User: The target is the surface antigen domain-containing protein from Roseobacteraceae.

Target sequence: MRAKILLSAALLALPLMGSGEAQARSLGKILYDSGLSQSDLSAMEKAGSQLVEPLGQTGDARRWSNPASRSKGAVTLGRIDGNCAELVHRVSTVKRPEPATFRTWRCRTADGGWRVSPGPE

Starting nanobody, numbered sequentially like the target: QVQLQESGGGLVQAGDSLRLSCAASGRSFELYAMGWFRQAPGKEREFVAGINFIGNSTHYADFVKGRFTISRDNVKNTVYLQMNSLKPEDTAVYYCAARSTFLMIKNADEVDYWGQGTQVTVSS

Modelled complex:
Amino acid sequence: MRAKILLSAALLALPLMGSGEAQARSLGKILYDSGLSQSDLSAMEKAGSQLVEPLGQTGDARRWSNPASRSKGAVTLGRIDGNCAELVHRVSTVKRPEPATFRTWRCRTADGGWRVSPGPE
Amino acid sequence: QVQLQESGGGLVQAGDSLRLSCAASGRSFELYAMGWFRQAPGKEREFVAGINFIGNSTHYADFVKGRFTISRDNVKNTVYLQMNSLKPEDTAVYYCAARSTFLMIKNADEVDYWGQGTQVTVSS
């Protein structure tokens, strides 16, 4: 009789999916459903750069808004881990006025800049 | 860091369609803006199409004129280029391109990672 390993497979499946992949699907769906425009993303990325170029302190924040789309958000510098910094975003759009929260990473590159990254290795 | 592998190229006749695929491996595919470029012999590599990291905004080179469509599947970690109404001047090696940014790729010097390329040949 083939035993169902649903309970054991569920526990083992957490390591197989990996925290990054699970967060990645959630992030993609949140951002896709929000309706962020390209100019929103530009403002958001600029705000994030202001927190890491130069690298600030945990808790530092920048706000952004886009009058064309009426979107807005805030980016907060979170955890700093080696050459990487976590950015905590809160965004709202006309399509999704209740703020969505998500996290990204910026990691220092060899040329001294900071790039969007999956996070520290 | 991401590794890119194109497929779907080949020899077709003018007026035919092809769909190119680019499989990506690595962490967090949805953090990458993706694009397609092409290079004919003796010419500079040129932009064809770009798509932002979540797939809700696209941009095309003027020569595309509605014939090509870029799309992405963030579950399968794949980007596609649907090419319709192909012309002999579309003959080139087509390259998948990636950059870790929320912004779209617009030119070759913005590309962080290139695929190996897939040949598309359109006979008259």
């Amino acid at each position: 009789m083939r035993a169902k390993i649903l309970l054991s497979a569920a526990l083992l499946a957490l390591p197989l999916m990996g925290s990054g992949e699970a967060q990645a699907r959630s992030l993609g769906k949140i951002l896709y459903d929000s309706g962020l425009s390209q100019s929103d993303l530009s403002a958001m990325e600029k705000a994030g750069s202001q927190l890491v170029e130069p690298l600030g302190q945990t808790g530092d924040a920048r706000r952004w808004s886009n009058p064309a789309s009426r979107s807005k958000g805030a980016v907060t510098l979170g955890r700093i881990d080696g050459n990487c910094a976590e950015l905590v975003h809160r965004v709202s759009t006309v399509k999704r006025p209740e703020p969505a929260t998500f996290r990204t990473w910026r990691c220092r590159t060899a040329d001294g800049g900071w790039r969007v990254s999956p996070g520290p290795e | 860091q991401v590794q890119l592998q194109e497929s779907g190229g080949g020899l077709v006749q003018a007026g035919d369609s092809l769909r190119l695929s680019c499989a990506a491996s690595g962490r967090s595919f949805e953090l990458y803006a993706m694009g397609w470029f092409r290079q004919a012999p003796g010419k500079e590599r040129e932009f064809v199409a770009g798509i932002n990291f979540i797939g809700n905004s696209t941009h095309y080179a003027d020569f595309v004129k509605g014939r090509f469509t870029i799309s992405r599947d963030n579950v399968k970690n794949t980007v596609y280029l649907q090419m319709n109404s192909l012309k002999p001047e579309d003959t080139a090696v087509y390259y998948c391109a990636a950059r870790s940014t929320f912004l779209m790729i617009k030119n070759a010097d913005e590309v962080d990672y290139w695929g190996q390329g897939t040949q598309v040949t359109v006979s008259s």

All structures and outcomes here are a model's predictions, unverified by experiment.

What does changing the binder's Ser100 to Arg do to the interaction?

Model: It is predicted to tighten it, so this candidate becomes the parent sequence. Ser100, in CDR3, hydrogen-bonds to the backbone of target Val116. Arginine keeps that bond and also lies against target Arg115 and Val116. The added packing may outweigh the like charges and the loss of a few contacts elsewhere.

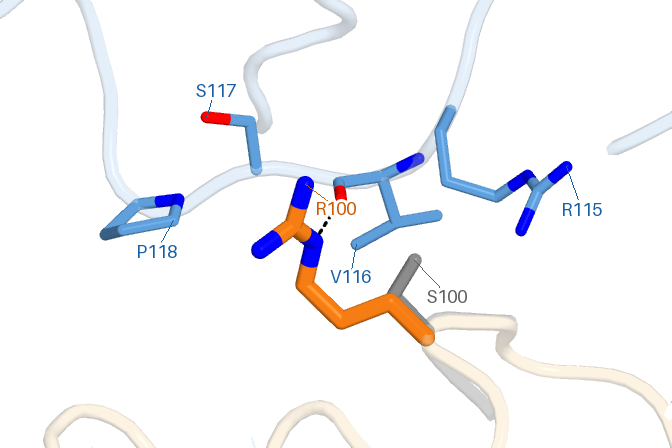
Ser100 to Arg near target Arg115 and Val116, with the old side chain gray, the new one orange and target residues blue. Throughout, dashed lines are the polar contacts of just the one model drawn; the text goes by what most predictions agree on, which may be fewer bonds.

User: Rate Phe53 to Leu, Met104 to Leu and Asp109 to Ser together: helps, hurts or neutral?

Model: They help greatly in the model, and all are carried forward. In CDR2, Phe53 covers target Leu31 and Leu41, whereas leucine only grazes Leu31 and the neighboring binder Ile54 takes over Leu41. In CDR3, position 104 still rests on target Gln38, and 109 has no lasting contact either way. CDR2 may fit better, but no single substitution can be credited.

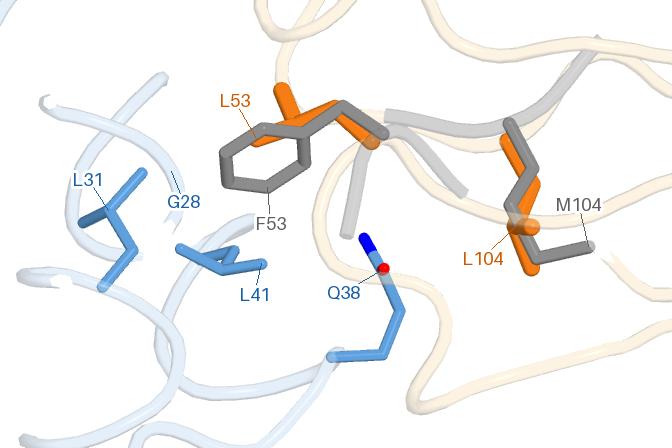
Phe53 to Leu and Met104 to Leu near target Leu31, Gln38 and Leu41.

User: Are Leu53 to Trp and Ile54 to Thr likely to strengthen binding?

Model: No, they probably weaken it severely, and the parent sequence stays. Binder Ile54 normally sits on a hydrophobic patch formed by target Leu31, Tyr32 and Leu41. The model cannot place this candidate reliably, so it is only a guess that tryptophan crowds the patch or that polar threonine covers it poorly.

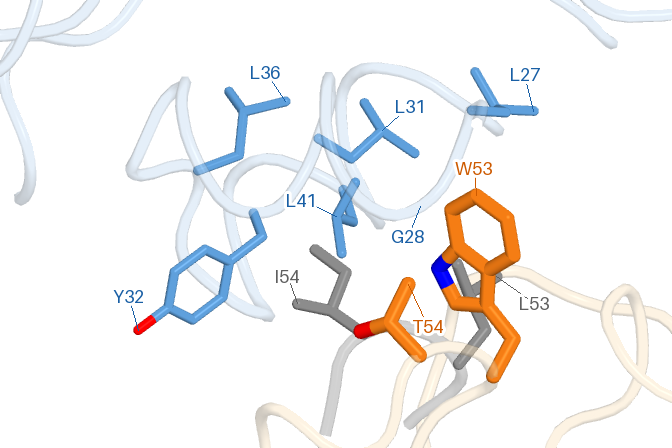
Leu53 to Trp and Ile54 to Thr near target Leu31, Tyr32 and Leu41.

User: Would Glu30 to Gly disrupt binding?

Model: Yes, predicted binding suffers, so Glu30 is kept. This CDR1 glutamate hydrogen-bonds to target Ser26, while glycine makes no stable contact. Losing the side chain, or making the loop more flexible, could explain the drop.

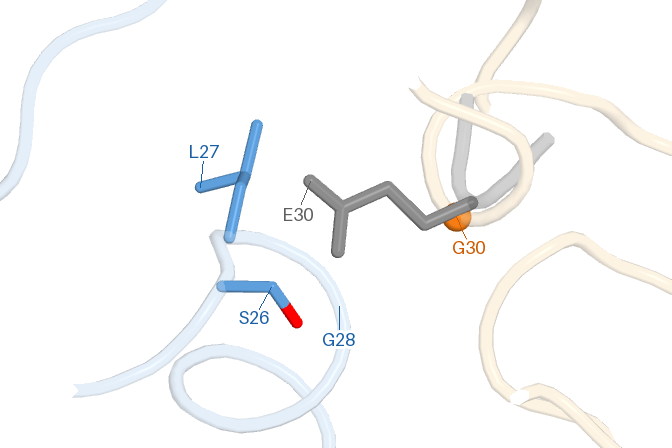
Glu30 to Gly near target Ser26, Leu27 and Gly28.

User: With Asn52 to Tyr, would you expect a stronger or weaker binder?

Model: Much weaker, by prediction, and the substitution is dropped. Asn52, in CDR2, hydrogen-bonds to target Gln38. Tyrosine trades that bond for contact with target Leu41, and binder Ile54 slips off target Leu31. A small polar side chain seems to fit here better than a ring.

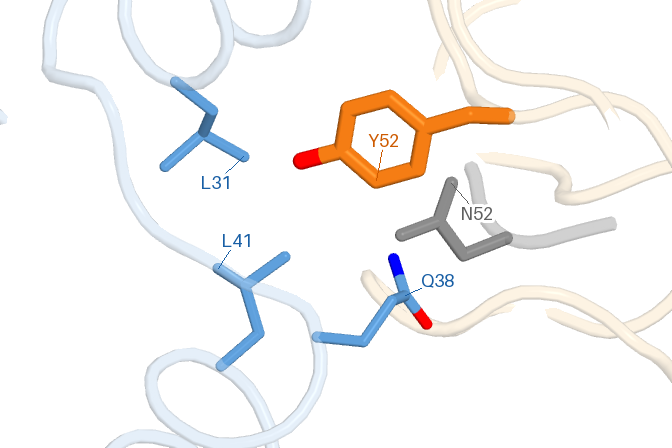
Asn52 to Tyr near target Leu31, Gln38 and Leu41.

User: Should the combination of Asn52 to Tyr, Ile54 to Pro and Phe102 to Leu be avoided?

Model: Yes, modelled binding drops, leaving the parent sequence in place. Tyr52 touches target Gln38 without the hydrogen bond, and Pro54 loses target Tyr32. In CDR3, leucine at 102 no longer reaches target Met44 and Thr104 as phenylalanine does. Any of these losses could contribute.

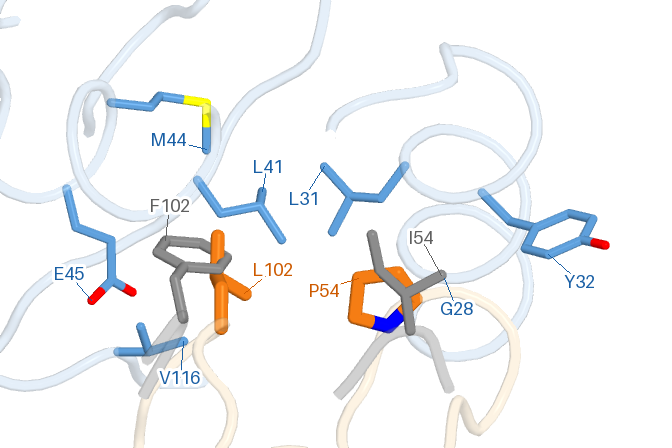
Ile54 to Pro and Phe102 to Leu near target Tyr32, Leu41, Met44 and Val116.

User: What do Arg100 to Ala and Leu104 to Gln do to the interaction?

Model: They are predicted to tighten it, giving a new parent sequence. Ala100 still nestles against target Val116 but gives up the backbone hydrogen bond and the contact with target Arg115. Gln104 stays on target Gln38. In CDR1, binder Arg27 gains a hydrogen bond to the backbone of target Gly119. Removing a positive charge beside Arg115 may help, as may pairing two polar glutamines, but the effects cannot be separated.

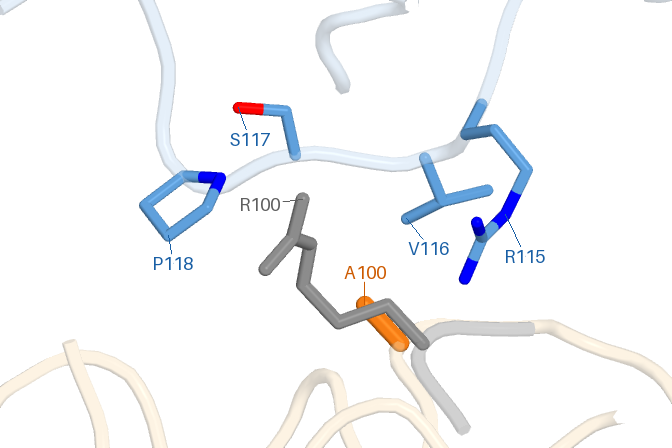
Arg100 to Ala near target Arg115, Val116 and Pro118.

User: How does Arg99 to Glu rate: helpful, harmful or neutral?

Model: Very harmful in the prediction, so Arg99 stays. This CDR3 arginine lies close to target Arg115, where an opposite charge might seem attractive, yet the candidate has no dependable binding position. The contacts do not explain why. Arg99 may help shape its own loop.

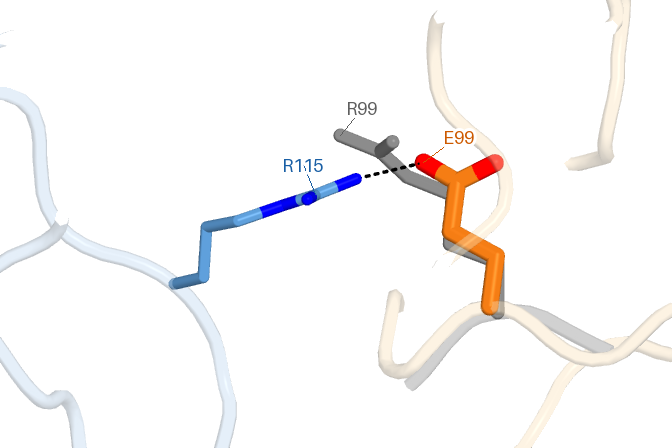
Arg99 to Glu near target Arg115.

User: Are Arg99 to Leu and Thr101 to Ile likely to improve binding?

Model: No, they probably weaken it greatly, and neither is kept. Leu99 removes the like-charge pairing but finds no lasting partner. Thr101 only brushes target Val116, while isoleucine puts a hydrophobic group against charged target Glu45. Binder Ala100 also loses Val116. The result fits a structural role for Arg99, though Ile101 may share the blame.

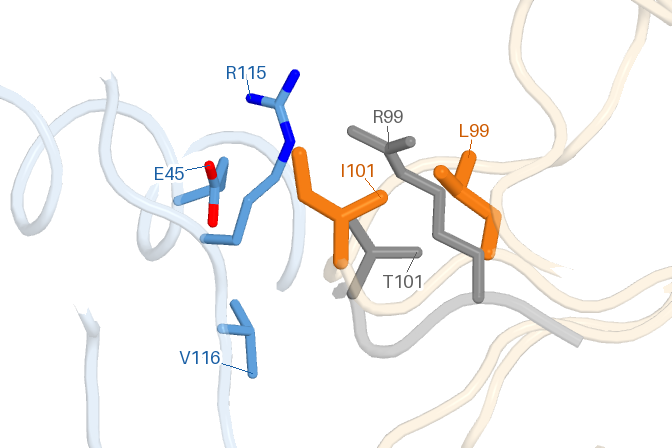
Arg99 to Leu and Thr101 to Ile near target Glu45, Arg115 and Val116.

User: Would Leu53 to Ile, Ser57 to Gly and Leu103 to Tyr disrupt binding?

Model: Yes, severely in the model, so the parent sequence stands. Position 53 still meets target Leu31, but Gly57 in CDR2 nearly loses serine's contact with target Gln38. In CDR3, Tyr103 stays on target Ser42 and swaps packing against Glu45 for a hydrogen bond from its own backbone. Binder Phe102's backbone bond moves from Gln38 to Glu45, suggesting a shifted loop.

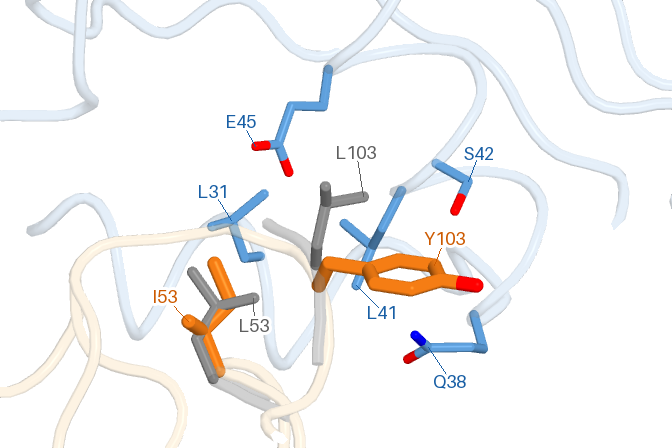
Leu53 to Ile and Leu103 to Tyr near target Leu31, Ser42 and Glu45.

User: Would you expect Phe102 to Tyr to make a stronger or weaker binder?

Model: Weaker, as computed, so Phe102 remains. Tyrosine keeps the backbone bond to target Gln38 and the packing on Leu41, Met44 and Glu45, and adds Val116. However, binder Arg27 loses target Gly119, and binder Leu53 loses target Leu31. The hydroxyl may sit poorly in this largely hydrophobic site and nudge the other loops.

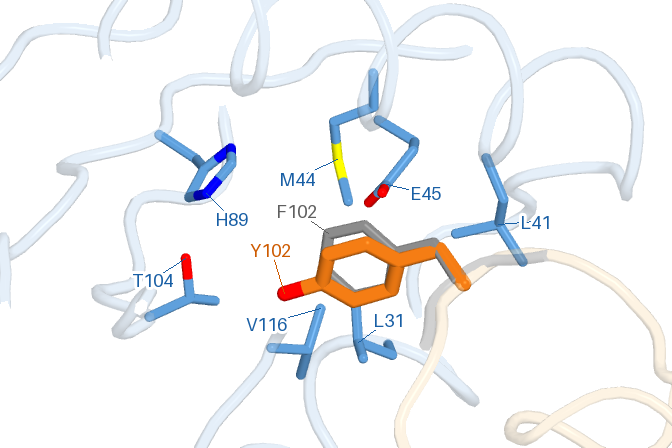
Phe102 to Tyr near target Leu41, Met44, Glu45 and Val116.

User: Should Asn56 to Met with Ser57 to Tyr be avoided?

Model: Yes, predicted binding falls sharply, and both are discarded. Asn56, in CDR2, hydrogen-bonds to the backbone of target Leu36, while methionine leans on target Tyr32 instead. Tyr57 takes over that bond and touches target Ser37 as well as Gln38. The contacts alone do not explain so large a drop, though the bulkier pair may strain the loop.

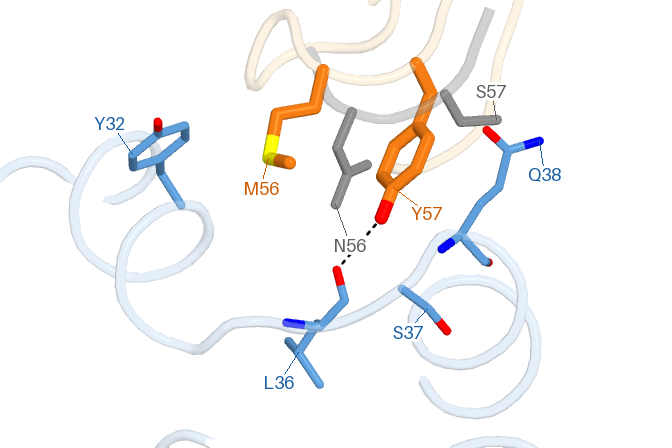
Asn56 to Met and Ser57 to Tyr near target Tyr32, Leu36, Ser37 and Gln38.

User: What do binder Tyr32 to Arg and Ile54 to Leu do to the interaction?

Model: They are predicted to loosen it greatly, so neither is adopted. Binder Tyr32, in CDR1, skims target Pro118, whereas arginine hydrogen-bonds to the backbone of target Val116. Leu54 exchanges target Tyr32 for Leu36. Binder Leu53 and Ala100 both lose their packing, which the new hydrogen bonding apparently cannot offset.

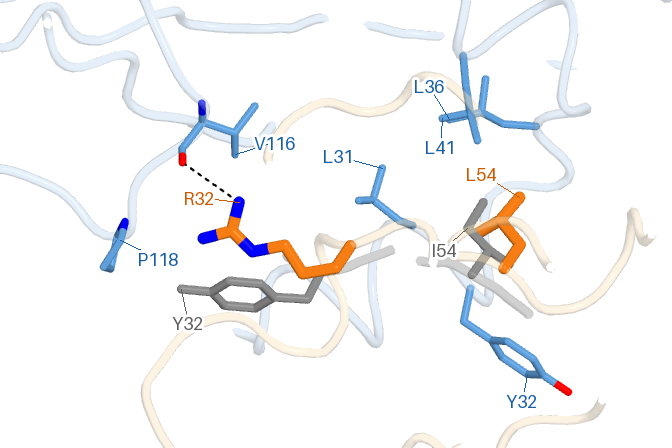
Binder Tyr32 to Arg and Ile54 to Leu near target Tyr32, Leu36, Val116 and Pro118.

User: Rate binder Tyr32 to Leu with Leu53 to Phe: helps, hurts or neutral?

Model: The pair hurts badly in the model, and the parent sequence is retained. Leu32 has no steady target contact. Phe53 spans target Leu31 and Leu41, but binder Ile54 loses Leu41 and Ala100 loses target Val116. The tyrosine may support neighboring residues despite hardly touching the target.

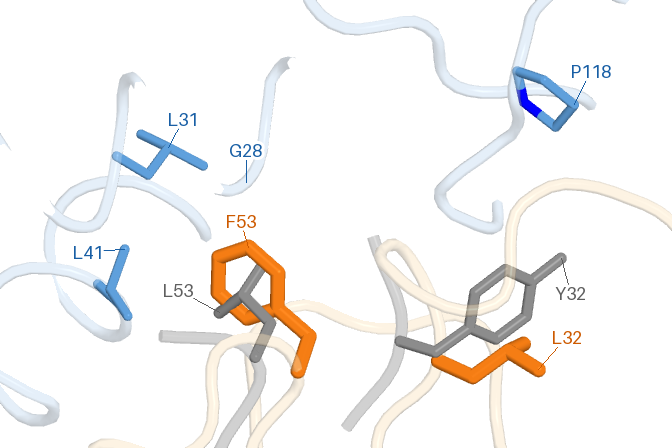
Binder Tyr32 to Leu and Leu53 to Phe near target Leu31, Leu41 and Pro118.

User: Are Leu53 to Phe and Leu103 to Ile likely to strengthen binding?

Model: No, they probably weaken it a great deal, and both are dropped. Phe53 again takes target Leu41 from binder Ile54. Ile103 leaves target Ser42 and Glu45 for Gln38 and Leu41, and binder Phe102 loses its backbone bond to Gln38. Both substitutions may crowd the area around Leu41.

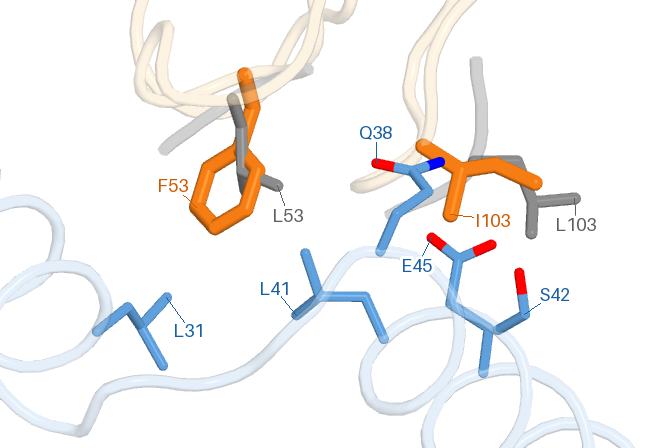
Leu53 to Phe and Leu103 to Ile near target Gln38, Leu41, Ser42 and Glu45.

User: Which design is best overall, and what does this target want?

Model: The best carries Leu53, Ala100, Gln104 and Ser109. It is predicted to bind far better than the start, with a confidently modelled interface.

Final sequence: QVQLQESGGGLVQAGDSLRLSCAASGRSFELYAMGWFRQAPGKEREFVAGINLIGNSTHYADFVKGRFTISRDNVKNTVYLQMNSLKPEDTAVYYCAARATFLQIKNASEVDYWGQGTQVTVSS

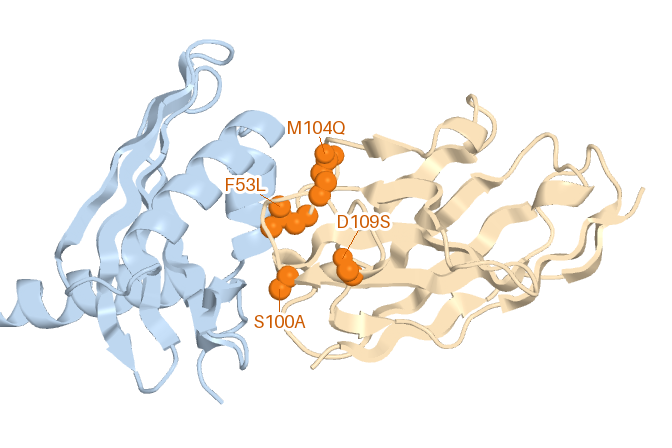
The final complex, with the target pale blue, the binder pale orange and side chains that differ from the start as orange spheres.

The predictions favor closely fitting hydrophobic side chains on the target's helices: Leu53 and Ile54 over target Leu31, Tyr32 and Leu41, Phe102 against Leu41 and Met44, and Leu103 beside Ser42 and Glu45. Polar binder residues suit the neighboring surface, with Asn52, Ser57 and Gln104 at target Gln38, and Asn56 at the Leu36 backbone.

Toward the target's C-terminus, binder Leu31 and the small Ala100 cover Val116, while binder Arg27 and Asp112 form salt bridges with Glu121 and Arg115, respectively. The predictions also favor keeping binder Glu30, Arg99 and probably Tyr32. They disfavor tyrosine at 52 or 102 and, less certainly because other substitutions accompany them, aromatic rings at 53, 57 or 103.